# Mutating a minibinder against a FecR domain-containing protein

The target is a FecR domain-containing protein from Rhodobacterales.

Target sequence: MSFARMVSVSIVLLLHAVQASAQMPENCVLTTVTGPDRHVLSCAGNLVIEMDVATEMGIVNGPNDLPERVTLSQGTVLIEVEQGGAVPQIRTPHAIAAVRGTVYAVDIQSESTAVFVLRGAVNVRHRRGSSKSVDLTAGQGVDVTPGQSLEVKTWGEDRVRALLSRLGR

Starting binder: MLEKLTPRELYERYRREAAAAGSEEERRRLAARYGAILFRRIDEAESPEEARENFKYLRLIFDLSIFSFANPEALRGRAR

All structures and binding outcomes here are computed, not measured.

## 1. E44S, S65Y, A70L

The binder's Glu44 backbone hydrogen-bonds to target Arg128, Ser65 pairs backbones with target Met57, and Ala70 grazes target Asn61. Predicted affinity falls relative to the starting design, and the mutant finds no reliable pose. Bulkier side chains in and beside the binder's strand may disturb its pairing, but no mutation is isolated.

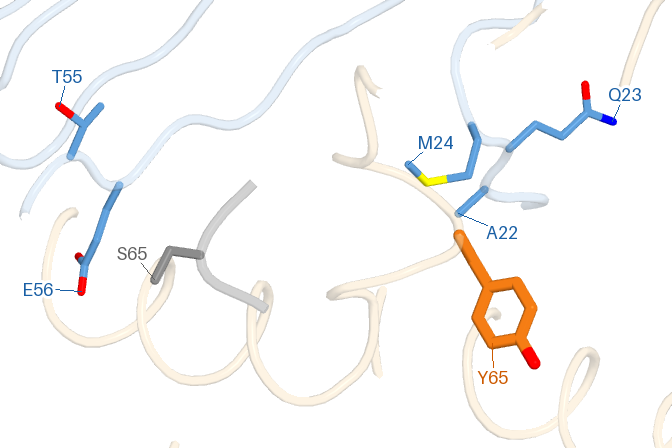
S65Y laid onto the earlier pose near target Thr55 and Glu56, with the old side chain gray, the new one orange and target residues blue. Here and below, any dashes link polar atoms that lie close in one sampled model; the text goes by what most predictions agree on, which may be fewer bonds.

## 2. S68G

Binder Ser68, in the strand, hydrogen-bonds to the target's Gln23 backbone and rests against Pro25. The modelled hold loosens, again with no dependable pose. Glycine probably removes useful packing and makes the strand too flexible.

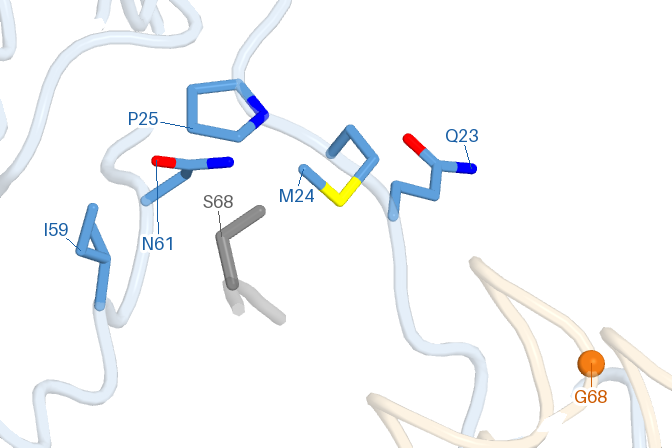
S68G laid onto the earlier pose, near target Gln23, Met24 and Pro25.

## 3. A51F

Ala51, in the binder's third helix, has no steady target contact. This mutant is predicted to bind far more tightly, and becomes the working design.

Phe51 packs against target Thr71, Leu72, Ser73, Thr92, Pro93 and Arg127, apparently filling a site that alanine cannot reach. The pose shifts: binder Arg52 gains target Pro93 and Gln109, and binder Ala45 gains Arg127, while binder Asp43 gives up several contacts.

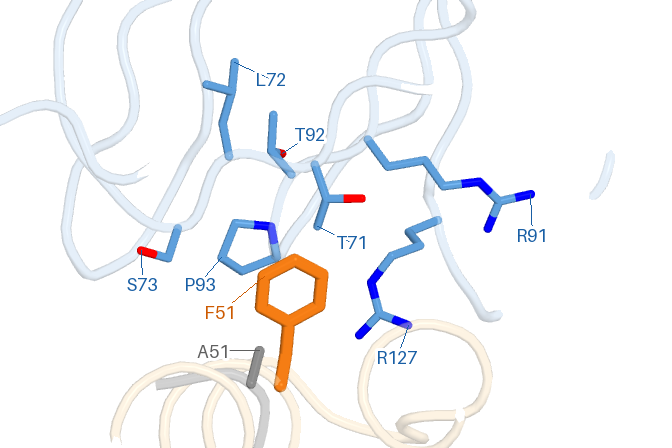
A51F among target Thr71, Ser73, Thr92, Pro93 and Arg127.

## 4. D63G, L64G, S65P

In the loop before the binder's strand, Asp63 and Leu64 brush target Gln19 and Ala22, and Ser65 pairs with Met57. Computed affinity increases, so all three mutations join the working design.

Pro65 keeps the backbone bond and adds packing on target Glu56, while the glycines contribute almost no contact. They may ease the turn while proline stiffens the strand's entrance, though the credit cannot be divided.

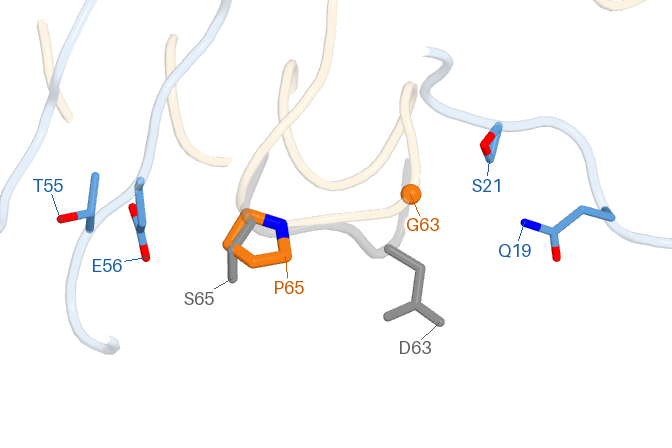
S65P and D63G with target Gln19, Ser21, Thr55 and Glu56.

## 5. F67Y

Binder Phe67 pairs backbones with target Met57 and Ile59, and packs against Met57 and Gly58. The model suggests that F67Y hinders recognition. Tyrosine keeps the backbone bonds but loses the Met57 packing. Its hydroxyl gains no hydrogen bond to the target and may suit this greasy spot poorly.

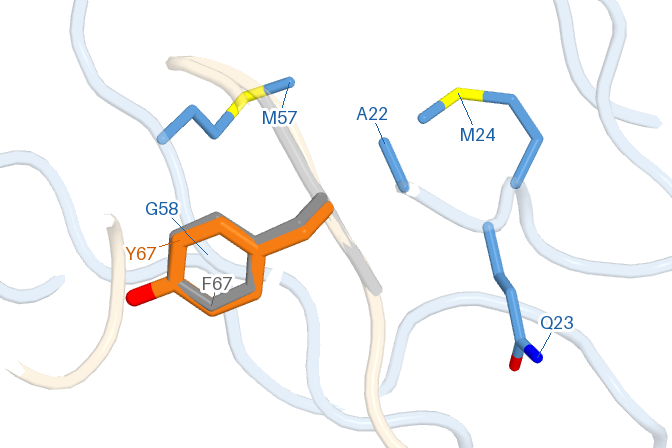
F67Y near target Met24, Met57 and Gly58.

## 6. E53R, K56R, S68I

Binder Glu53 and Lys56 lack steady contacts, while Ser68 touches target Gln23, Met24 and Pro25. These mutations leave the predicted interaction about the same and are not kept.

Neither arginine engages. Ile68 trades the hydrogen bond for packing that extends to target Cys28 and Ile59. Binder Phe67 loses its Met57 packing here too, so that contact alone may not be decisive.

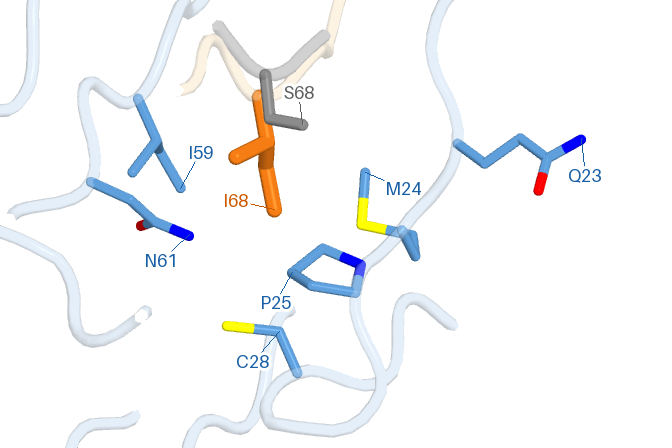
S68I with target Met24, Pro25, Cys28 and Ile59.

## 7. F62M

Binder Phe62 only skims target Ser21 and Ala22. Predicted affinity roughly matches the working design, which stays unchanged. Methionine makes no lasting contact, so the ring was probably contributing little.

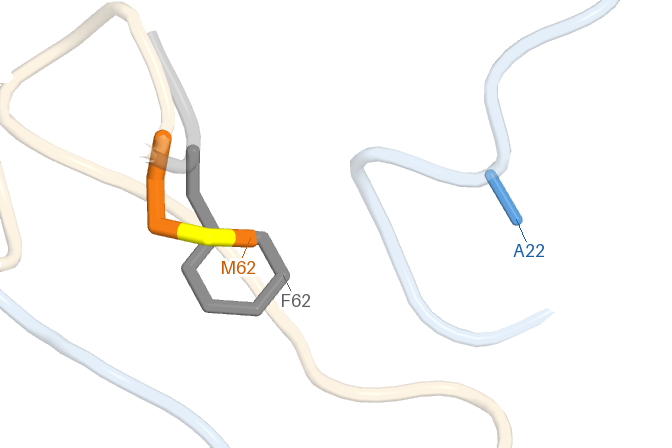
F62M beside target Ala22.

## 8. F51Y, I61L, F62M

Binder Phe51 fills the site around target Thr71 and Pro93, Ile61 has no steady contact, and Phe62 sits at the fringe. The modelled hold is neither tighter nor looser, and nothing carries forward.

Tyr51 keeps the packing and hydrogen-bonds to the backbones of target Leu72 and Arg91. Met62 reaches target Ala20 and Ser21, while Leu61 stays unengaged. The new bonds may only repay the cost of taking the hydroxyl out of water.

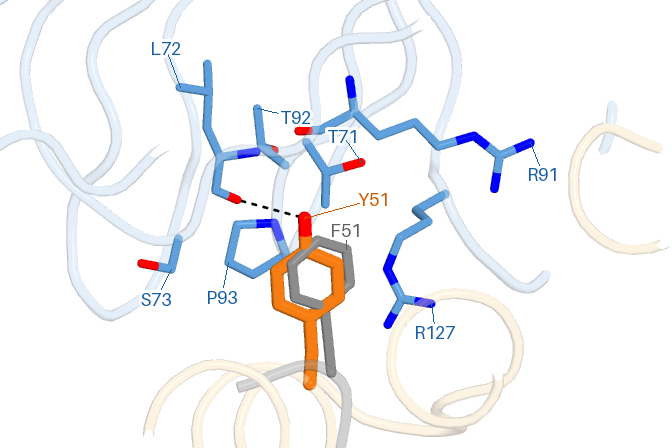
F51Y with target Thr71, Leu72, Arg91 and Pro93.

## 9. S68I

Binder Ser68, which bonds to target Gln23 and packs on Met24 and Pro25, now changes alone. The mutant is expected to bind about as well as the working design, and is not adopted.

Isoleucine loses the hydrogen bond but adds target Ile59. Set beside the glycine mutant, this suggests that having a side chain here matters more than that particular bond.

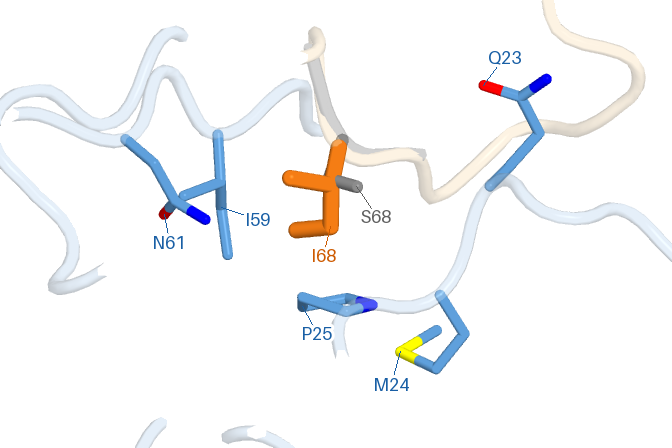
S68I near target Gln23, Met24, Pro25 and Ile59.

## 10. E53R

Binder Glu53 has no stable partner on the target. Computed affinity is essentially maintained, and the working design stands. Arginine finds no partner either, which likely explains why reversing the charge matters so little.

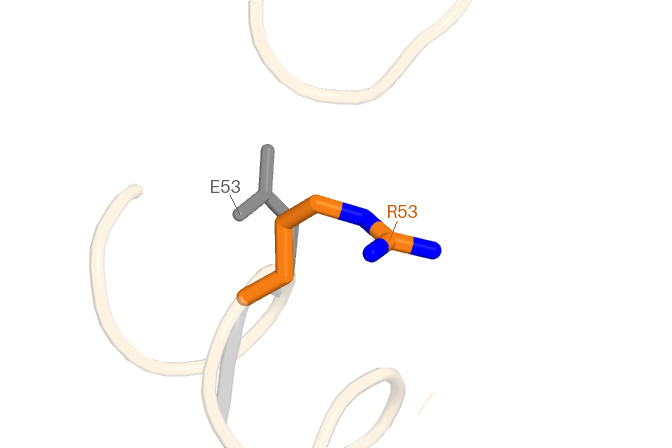
E53R, with no target residue close enough to draw.

## 11. R52Y, F62N, A74Q

Binder Arg52 packs on target Pro93 and Ser110 and hydrogen-bonds to the Gln109 and Ser110 backbones. Phe62 is peripheral, and Ala74 has no steady contact. The model suggests this combination impairs recognition.

Tyr52 lies against target Ser73 and Pro93 without those hydrogen bonds, and binder Pro48 loses Pro93. Asn62 and Gln74 make little or no contact. Losing arginine's long reach to the backbone carbonyls is a plausible cause, but is not isolated.

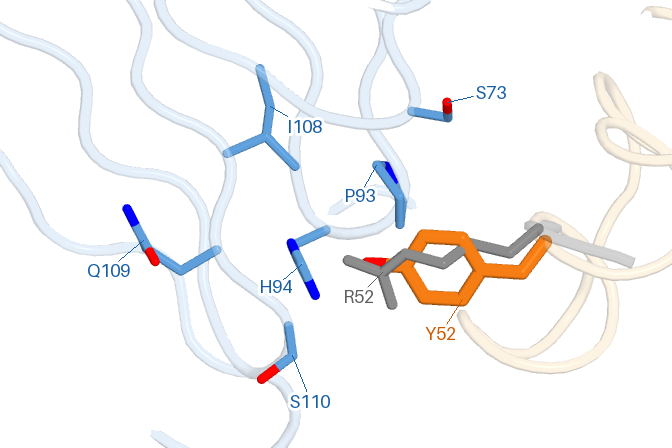
R52Y near target Ser73, Pro93, Gln109 and Ser110.

## 12. A45V, R59S, A70L

The binder's Ala45 backbone bonds to target Arg127 and Arg128, Arg59 forms a salt bridge with target Glu56, and Ala70 grazes target Asn61. Together, the mutations weaken the predicted interaction.

Val45 retains only the Arg127 bond, Ser59 loses Glu56, and Leu70 packs on Asn61. The lost polar contacts could explain it, although A70L also appeared in the first mutant and may share the blame.

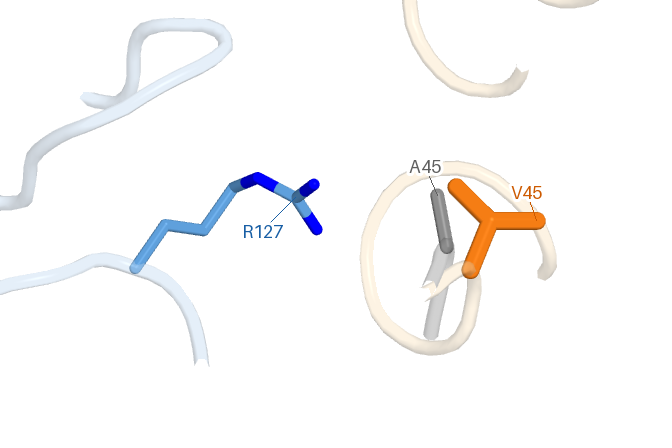
A45V beside target Arg127.

## 13. E24N, D43H, F51W

Binder Glu24 brushes target Ala20 and Ser21, Asp43 forms salt bridges with target Arg69 and Arg91, and Phe51 occupies the Thr71–Pro93 site. Predicted affinity drops below the working design's.

Asn24 has no steady contact, and His43 replaces the salt bridges with hydrogen bonds. Trp51 still packs in the site and bonds to target Ser73. Either the lost negative charge or the larger ring could be responsible.

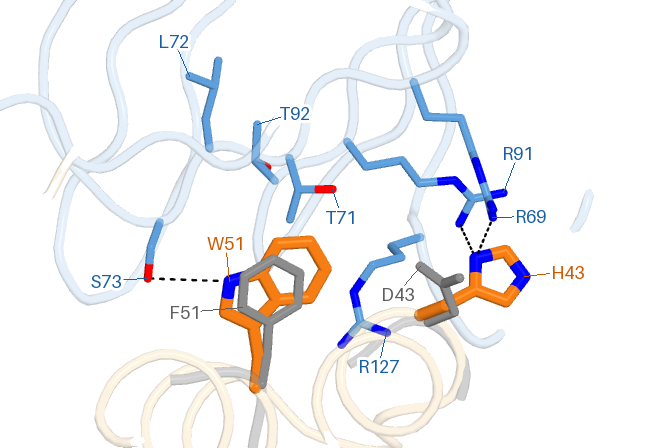
F51W and D43H near target Arg69, Ser73 and Arg91, with the old binder laid onto the new pose.

## 14. F67M

Binder Phe67 lies against target Met57 and Gly58 while pairing with that strand. With methionine, the modelled hold is looser. The backbone bonds survive, but the Met57 packing goes. Since tyrosine also fared worse, the site seems to prefer a flat, wholly nonpolar ring.

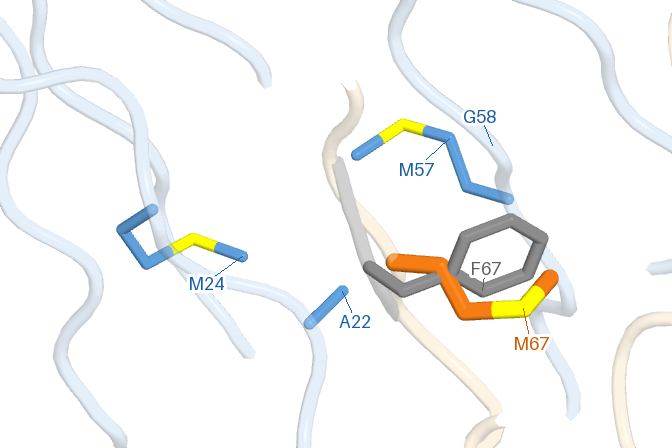
F67M near target Met57 and Gly58.

## 15. E24R, F39V, A74S

Binder Glu24 is marginal, Phe39 covers target Gly58 and Val60, and Ala74 makes no steady contact. This mutant should, by prediction, bind about as well as the working design, and is not kept.

Val39 retains only Val60, and Arg24 and Ser74 stay unengaged. New contacts elsewhere, including binder Phe69 on target Val60, may offset the smaller side chain.

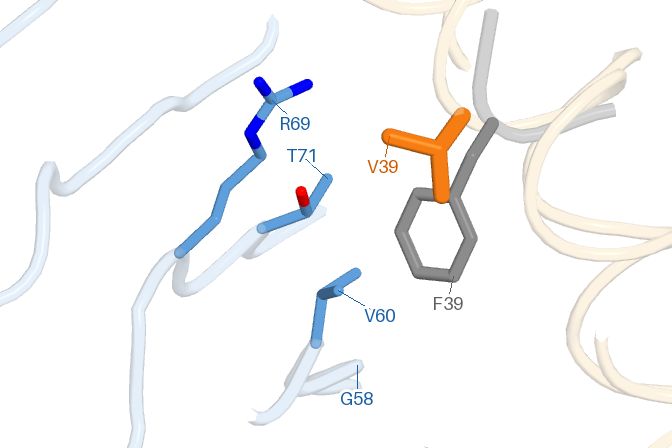
F39V with target Gly58 and Val60.

## What this target wants

The best design carries A51F, D63G, L64G and S65P. It has a confidently modelled interface and is predicted to bind far better than the start.

Final binder: MLEKLTPRELYERYRREAAAAGSEEERRRLAARYGAILFRRIDEAESPEEFRENFKYLRLIFGGPIFSFANPEALRGRAR

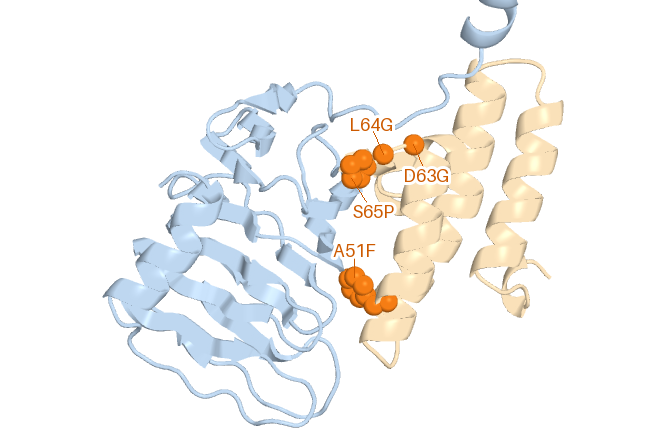
The final complex, with the target pale blue, the binder pale orange and side chains that differ from the start as orange spheres.

Above all, the predictions favor an aromatic ring at binder position 51, against target Thr71, Pro93 and Arg127. Phenylalanine suffices, and tyrosine appears tolerated.

They also favor a binder strand paired with target Met57, Ile59 and Asn61, entered through Gly63-Gly64-Pro65, with phenylalanine at 67 and serine or isoleucine at 68. Binder Phe39, Pro48, Phe55 and Ile66 supply further nonpolar packing, though only Phe39 was varied.

On the polar side, they support keeping binder Asp43 opposite target Arg69 and Arg91, Arg59 opposite Glu56, and Arg52 reaching Gln109 and Ser110. That evidence comes only from combined mutations.

The predictions argue against glycine at binder position 68 and tyrosine or methionine at 67, and less certainly against Tyr65, Leu70 and Trp51. The mutations tried at peripheral binder positions such as 53 and 62 offer no predicted gain.